# Interface replacements in a minibinder against a TfoX N-terminal domain

The target was a TfoX N-terminal domain-containing protein from Alphaproteobacteria.

Target sequence: MQRFVAPLPETREVAIMAKAEPSAFVRHIQDELSDLGPVQIDRFFGGWAYVVADKRFAVSIKDRLYFRVDQALKDALITEGCQPFTYEKGGKTVVVHRFYEAPVDCLDDRDALLHWAGRALSAEDDELRG

Starting minibinder: SEREAIREVRRELAREAEKGPEYNRKKFRRLMQYLRDNGVDEDIVRELENIARFAEAPYEMAAHYLDMLLQ

Co-folded model of the target and the binder:
């Protein structure tokens, strides 16, 4: 008599996903931002949020860095050619206007990273235009 | 089960998202308590709470997060 070993139930797969550790990219960004103050990270939308003094000012999702914007920072990042965060839902692209990808030079220029992150840390909780 | 509770909350969040951009903090908190009462991993509940606190469209993004988990 032969018996097959069944795979684990689907409910255990959900719990395993929730236990993912921060990537090397997330830890690197956390370390680079430390001049702004002690940086905490929290899980956010399948990625990680960065927090200084209870301000959640940036996120990494699929190892891409985004800043939480107010209107002034949004306009500045658009001028730099940065795009908003998007995800796919049922074949449609959903645009998340509150988060804009960091300018590409933030990834290898610590002064650029701290400049833009500092602006995100100072951003207001305003309504965004269009 | 944990998965069934997640599906039920996902459905409720999607329904609320269809009503428009308004966000009812008390309703969201009750949905989180429902997940906790049904043994859902606290890391999942915390992530949903971070979405509600940090995202512009809490119901829609929270529902989508749960869709990602259920796949």
């Amino acid at each position: 008599m032969q018996r097959f070993v069944a795979p684990l139930p689907e409910t255990r797969e959900v719990a395993i996903m929730a236990k993912a550790e921060p990537s090397a990219f997330v830890r690197h960004i956390q370390d680079e931002l430390s001049d702004l103050g002690p940086v905490q990270i929290d899980r956010f939308f399948g990625g990680w949020a960065y927090v200084v003094a209870d301000k959640r000012f940036a996120v990494s999702i699929k190892d891409r860095l985004y800043f939480r914007v107010d209107q002034a920072l949004k306009d500045a990042l658009i001028t730099e050619g940065c795009q908003p965060f998007t995800y796919e839902k049922g074949g449609k692209t959903v645009v998340v206007h509150r988060f804009y990808e960091a300018p590409v030079d933030c990834l290898d220029d610590r002064d650029a990273l701290l400049h833009w992150a500092g602006r995100a840390l100072s951003a207001e909780d305003d309504e965004l235009r269009g | 089960s944990e998965r069934e509770a997640i599906r039920e909350v996902r459905r409720e969040l999607a329904r609320e998202a269809e009503k428009g951009p308004e966000y009812n903090r008390k309703k969201f908190r009750r949905l989180m308590q429902y997940l906790r009462d049904n043994g859902v991993d606290e890391d999942i509940v915390r992530e949903l709470e971070n979405i509600a606190r940090f995202a512009e469209a809490p119901y829609e993004m929270a529902a989508h997060y749960l869709d990602m988990l259920l796949q």

All structures and binding outcomes described here were computational predictions, not measurements.

## Binder helices 1 and 3

Trial 1 made the replacement I6N in the binder's first helix, where Ile6 only grazed the target's Val14. The variant was a poorer predicted binder than the starting design, which remained the incumbent. The complex could not be modelled reliably. So faint a contact hardly explained the loss, though asparagine favors helices less than isoleucine and may have unsettled the binder itself.

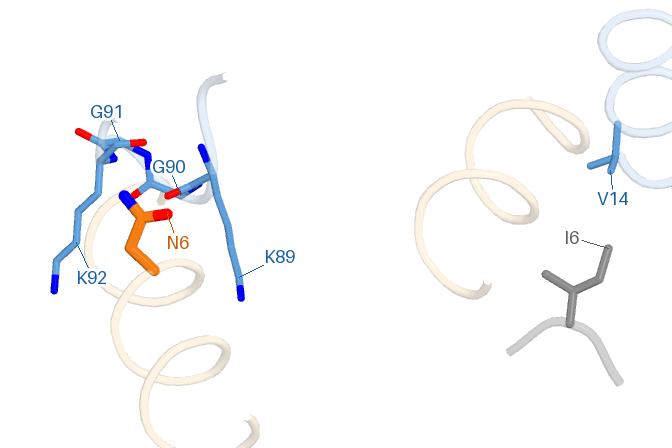
I6N laid onto the earlier design's pose near target Val14 and Lys89, with the old side chain gray, the new one orange and target residues blue. Each close-up shows one of several predicted models, with close polar atoms joined by dashes; the discussion ignores those that don't recur across predictions.

Trial 2 combined E2P and I51E. The binder's Glu2 brushed target Ala15, while Ile51, in helix 3, rested against target Phe44 and Phe45. Together the replacements were predicted to weaken binding greatly, and no dependable binding mode emerged. Burying a charge against aromatic rings is costly, which made Glu51 the likelier cause, but the proline was not tested separately.

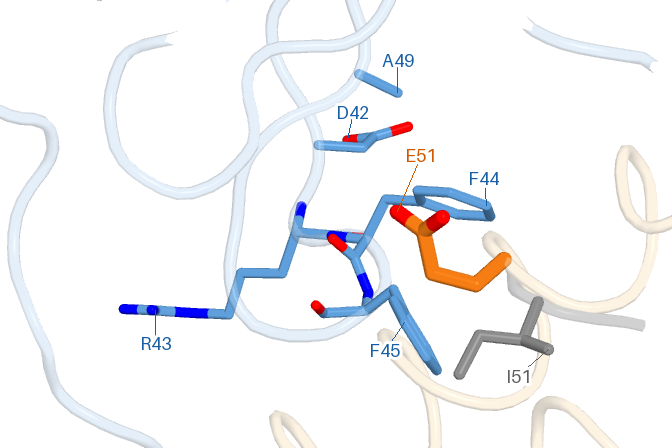
I51E laid onto the earlier design's pose, with target Arg43, Phe44 and Phe45.

## The binder's Phe54 and the loop after it

Trial 3 introduced E56R in the loop between helices 3 and 4, where Glu56 lay against target Arg98 and formed a salt bridge with it. This was predicted to be severely damaging. The binder's placement became uncertain, probably because an attraction between opposite charges had turned into a repulsion between arginines.

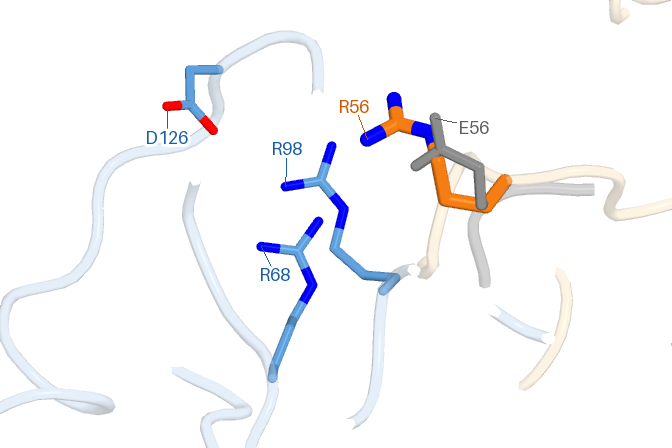
E56R laid onto the earlier design's pose, with target Arg68, Arg98 and Asp126.

In trial 4 the replacement was F54H. The binder's Phe54 sat in a pocket lined by target Phe44, Ala49, Arg56, Phe57, Val59, Arg68 and Phe99. The histidine variant was a much poorer predicted binder and had no trustworthy pose. Histidine is aromatic too, but its smaller, more polar ring likely suited the pocket's hydrophobic surfaces less well.

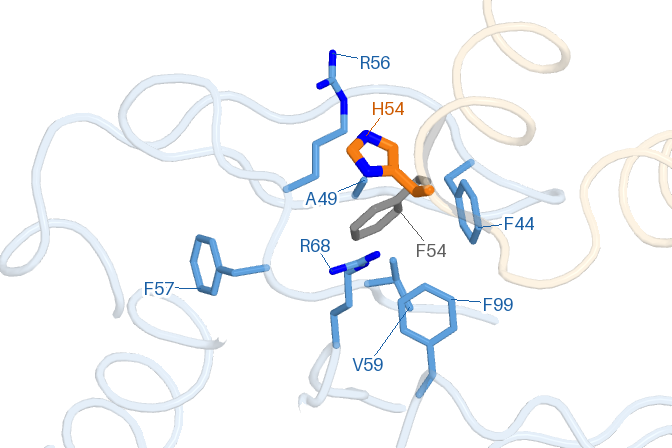
F54H laid onto the earlier design's pose, among target Phe44, Arg56, Arg68 and Phe99.

Trial 5 paired F54R, in the same pocket, with M61V in helix 4. The binder's Met61 touched target Phe44, Phe45, Tyr87 and Val96. The pair was predicted to weaken binding sharply, leaving the interface unresolved. Arginine would have brought positive charge toward target Arg56 and Arg68, and valine lacks methionine's reach. Either could have been responsible.

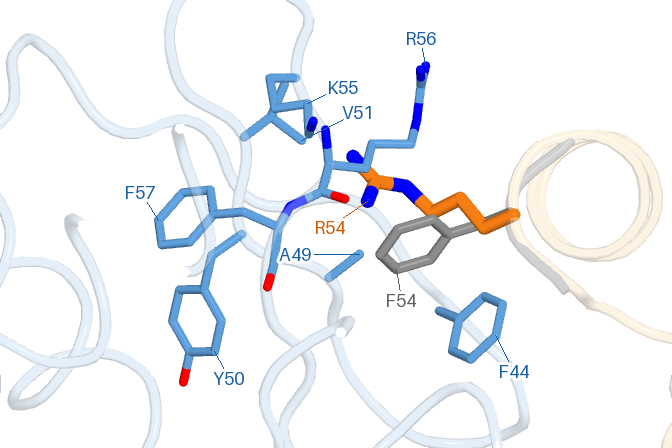
F54R laid onto the earlier design's pose, with target Phe44, Ala49, Arg56 and Phe57.

Trial 6 tested R46F with F54L. The binder's Arg46 had no consistent partner on the target, whereas Phe54 occupied the pocket. The combination was predicted to be highly damaging and gave no reliable complex. Leucine kept the hydrophobicity but lost the broad, flat ring, suggesting that shape mattered here, although R46F may have contributed.

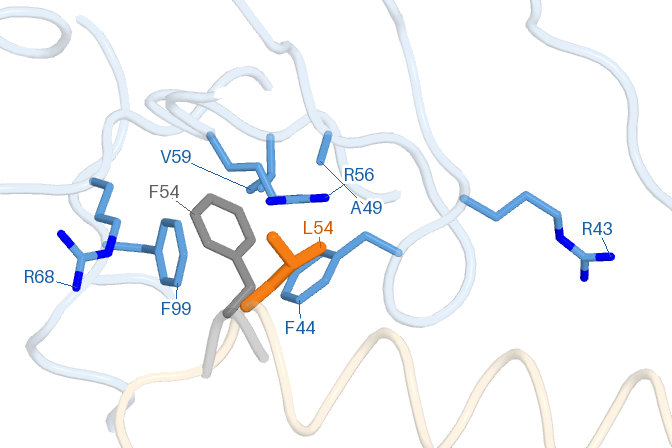
F54L with target Phe44, Ala49, Arg56, Arg68 and Phe99.

## The target's Phe44–Gly47 loop and its surroundings

Trial 7 made I51Y alone, at the binder position resting on target Phe44 and Phe45. A large weakening of binding was predicted, and the model could not settle on a pose. Tyrosine may have been too bulky for the space. Like the glutamate of trial 2, it also put a polar group into a nonpolar contact.

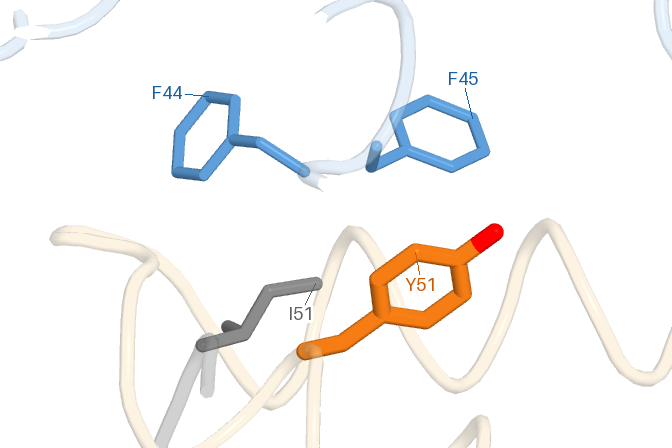
I51Y beside target Phe44 and Phe45.

Trial 8 brought together D41N and E56H. The binder's Asp41 formed a salt bridge with target Lys19, and Glu56 formed one with target Arg98. The result was a far poorer predicted binder whose position on the target was uncertain. Both replacements removed a negative charge facing a positive one, a plausible cause, but their shares could not be separated.

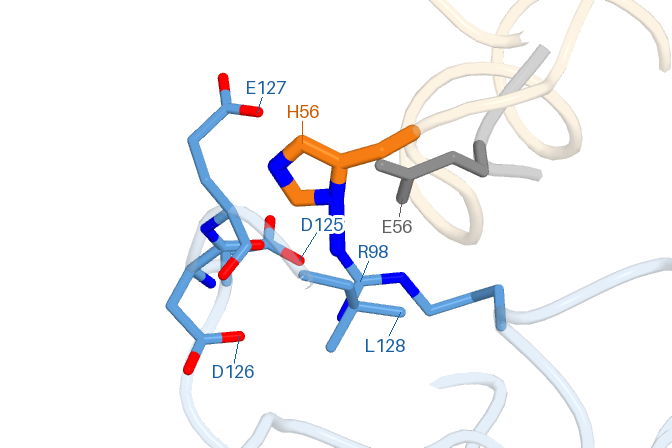
E56H with target Arg98, Asp126 and Leu128.

Trial 9 turned to H64Y in helix 4, where His64 contacted target Phe45 and Tyr87. The replacement was predicted to be very damaging. No credible pose was available to show why, but the larger ring may have crowded its aromatic neighbors.

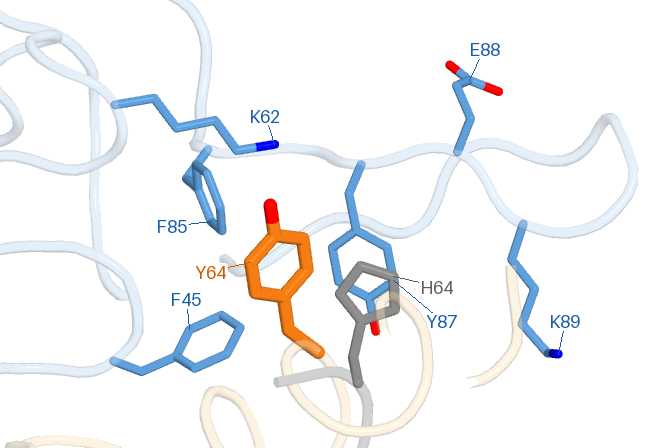
H64Y near target Phe45, Tyr87 and Lys89.

Trial 10 combined E47I and I51L. The binder's Glu47 lay against target Arg43 and Phe44 and hydrogen-bonded to the backbone of Phe45 and Gly46; Ile51 met target Phe44 and Phe45. These replacements were predicted to weaken binding substantially, with no well-defined complex. An isoleucine side chain cannot form hydrogen bonds, so the target's backbone probably lost its partner. Whether leucine alone would serve at 51 stayed unknown.

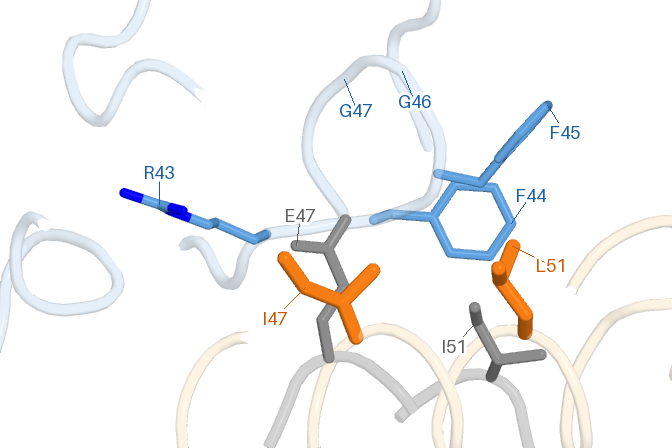
E47I and I51L beside the target segment from Arg43 to Gly47.

## The target helix from Glu10 to Lys19

Trial 11 made R3K and I44V. The binder's Arg3 skimmed target Val14, and its Ile44 leaned on target Ala18. The pair was predicted to be tolerated, with essentially no change, so the starting design stayed the incumbent. Lys3 now met target Glu10, while Val44 made only faint contact with target Val14 and Ala18. Both replacements preserved side-chain character, which was probably enough here.

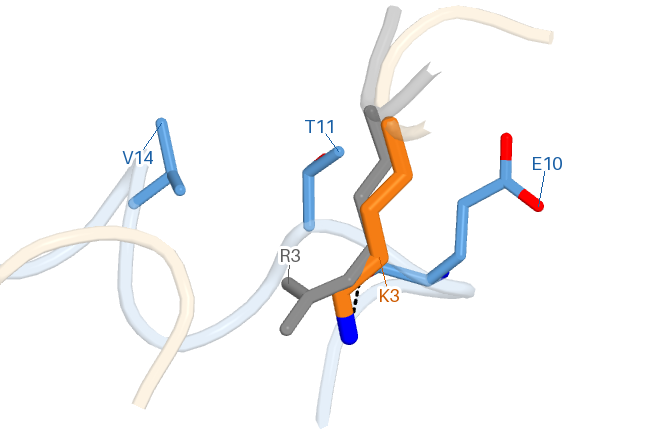
R3K with target Glu10, Thr11 and Val14.

Trial 12 tried E2T, where the binder's Glu2 had slight contact with target Ala15. Predicted binding was about the same, and the replacement was not kept. Thr2 grazed target Thr11, and elsewhere the binder's Asn50 gained a hydrogen bond to target Asp42. Position 2 seemed too peripheral for this exchange to matter.

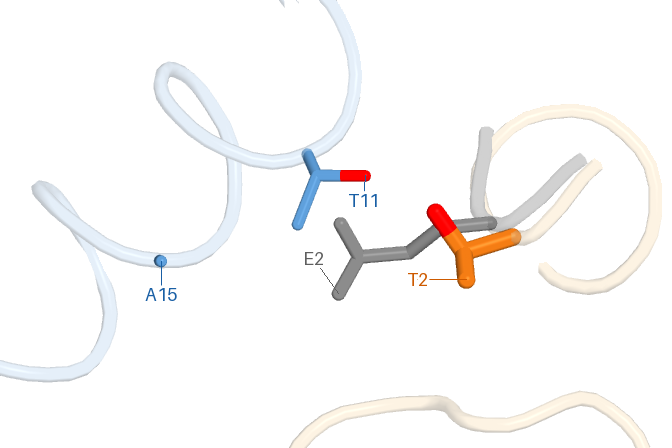
E2T near target Thr11 and Ala15.

## Target Arg98 and the neighboring pocket

Trial 13 made E56D, shortening the binder side chain that contacted target Arg98 and formed a salt bridge with it. The replacement was predicted to strengthen binding, and this variant became the incumbent. Asp56 kept both interactions, so the contacts alone did not explain the gain. A shorter, less flexible acid may have cost less to hold in place, while retaining the charge that arginine and histidine had lacked.

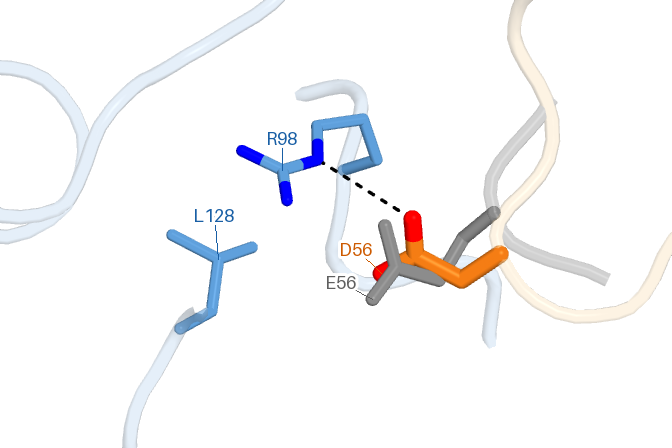
E56D with target Arg98 and Leu128.

Trial 14 added D41S and F54Q to the new incumbent, in which Asp41 paired with target Lys19 and Phe54 touched target Phe44, Arg56 and Arg68. The variant was a much poorer predicted binder and could not be placed with confidence. It had given up both a salt bridge and the pocket's ring. The result fitted the earlier trials at 54 without isolating either loss.

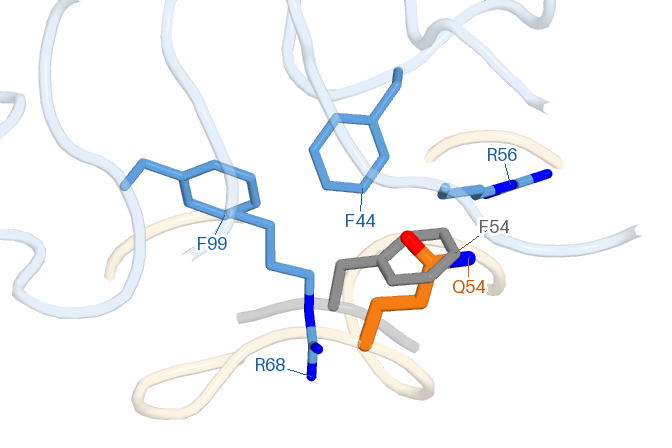
F54Q among target Phe44, Arg56, Arg68 and Phe99.

## Polar contacts around target Arg43 and Lys89

Trial 15 combined E47N and H64D. The binder's Glu47 lay along target Arg43 and Phe44, bonding to the backbone of Phe45 and Gly46. Its His64 touched target Phe45, Tyr87 and Lys89. The pair was predicted to be strongly advantageous, and both replacements joined Asp56 in the incumbent.

Asn47 retained the glutamate's contacts and added a hydrogen bond to the backbone of target Phe44. Asp64 left target Phe45 but hydrogen-bonded to Tyr87 and formed a salt bridge with Lys89. Elsewhere, the binder's Asp43 switched its salt bridge from target Lys19 to Arg43, its Asn50 gained a hydrogen bond to target Arg56, and its Met61 lost contact with target Tyr87. An amide can both donate and accept hydrogen bonds, which suits exposed backbone, and a short acid complements a hydroxyl and a lysine. Both probably fitted well, but neither could be credited alone.

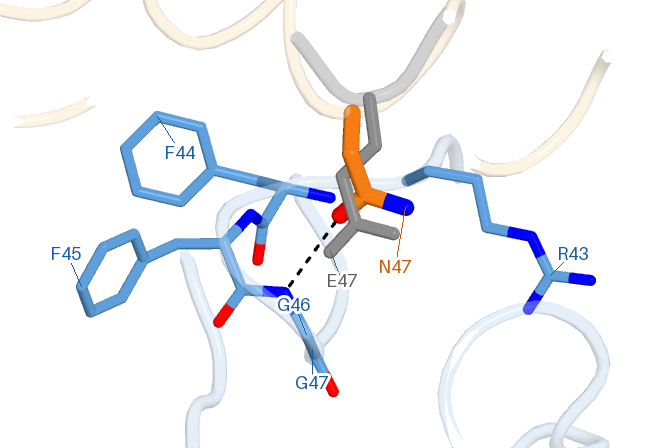
E47N beside the target segment from Arg43 to Gly47.

Trial 16 made N47D, replacing the binder amide that lay against target Arg43 and Phe44 and bonded to the backbone of Phe44, Phe45 and Gly46. This was predicted to weaken binding, so Asn47 was retained. Asp47 kept those contacts and gained a salt bridge with target Arg43. However, the binder's Asp43 lost its own bridge to that arginine, and a backbone hydrogen bond between binder Phe54 and target Arg68 disappeared. The two acids may have competed for one partner, and a carboxylate cannot donate hydrogen bonds as an amide can.

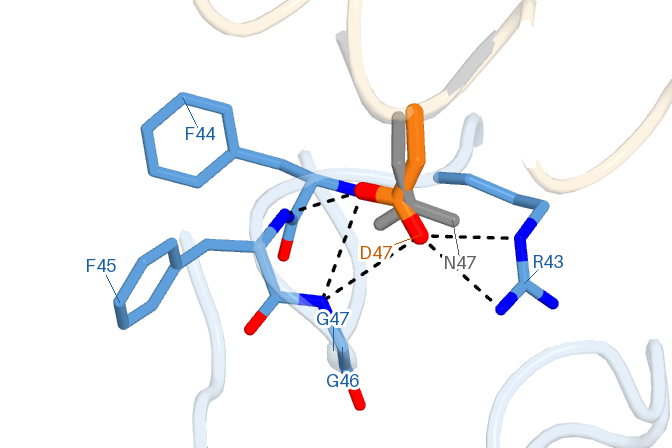
N47D with target Arg43, Phe44, Phe45 and Gly46.

Trial 17 tested D43E, where the binder's Asp43 lay against target Arg43 in a salt bridge. The replacement was predicted to be tolerated, with no clear gain, and the incumbent stood. Glu43 preserved the bridge and rested on target Ala18, suggesting that this position could accommodate either length of acid.

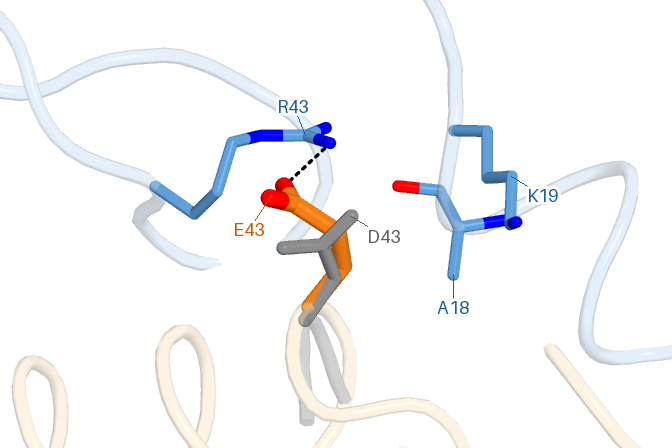
D43E with target Ala18, Lys19 and Arg43.

Trial 18 paired R46Y with L69G. In the incumbent, Arg46 formed a salt bridge with target Asp42 and touched target Arg43, while Leu69 contacted target Val14. The variant was a poorer predicted binder and was set aside. Tyr46 only brushed target Arg43, and Gly69 had no lasting contact. The binder's Asn50 also lost its hydrogen bonds to target Asp42 and Arg56, and its Asp43 no longer lay closely against target Arg43. The thinner polar network, the lost hydrophobic contact or glycine's poor helix propensity could each have contributed.

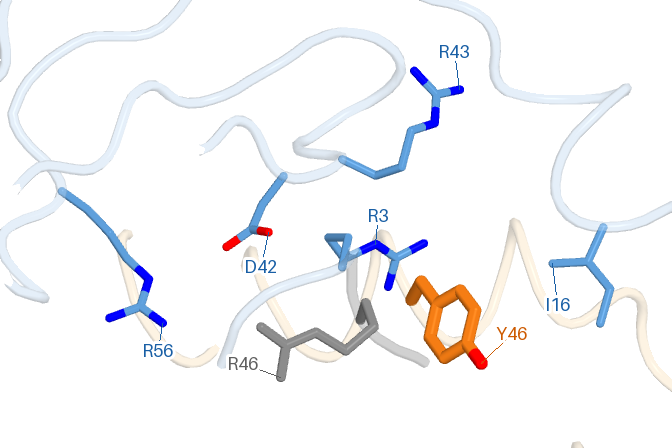
R46Y near target Asp42, Arg43 and Arg56.

## The whole interface

The best design overall came from trial 15 and carried E47N, E56D and H64D. It was a far better predicted binder than the starting design, with a confidently modelled interface.

Final minibinder: SEREAIREVRRELAREAEKGPEYNRKKFRRLMQYLRDNGVDEDIVRNLENIARFADAPYEMAADYLDMLLQ

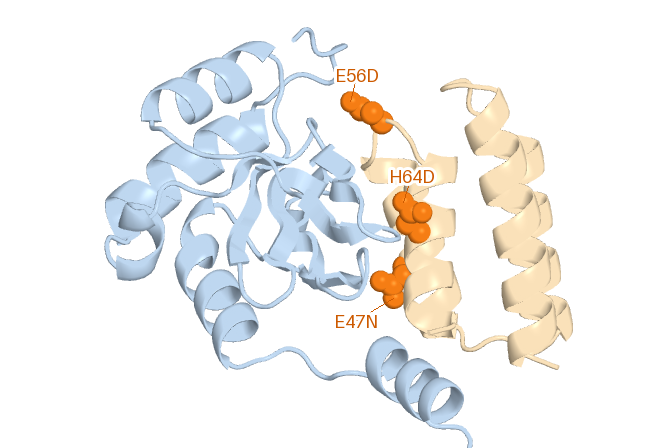
The whole final complex, with the target pale blue, the binder pale orange and the side chains that differ from the start as orange spheres.

The predictions favored a closely fitted hydrophobic center. The binder's Phe54 occupied the pocket formed by target Phe44, Ala49, Arg56, Arg68 and Phe99, and Ile51 covered target Phe44 and Phe45. Every variant altering either position was a much poorer predicted binder, although only F54H and I51Y were tested alone. The binder's Met61, Tyr65 and Met68 also surrounded target Phe45, but none was replaced individually.

Around that center, the predictions favored short polar side chains with specific partners: aspartate at binder position 56 for target Arg98, asparagine at 47 for the target's Phe44–Gly46 backbone, and aspartate at 64 for target Tyr87 and Lys89, with those last two introduced together. Either acid served at 43 opposite target Arg43. The binder's Asp41, Arg46 and Asn50 completed the polar network, while positions 2, 3 and 44 accepted modest changes.

The predictions argued against a positive charge facing target Arg98, a polar substitute for the binder's Phe54, tyrosine at 51 or 64, and asparagine at 6 despite that position's slight contact. They also disfavored aspartate in place of Asn47, where a new salt bridge came at the expense of interactions already present.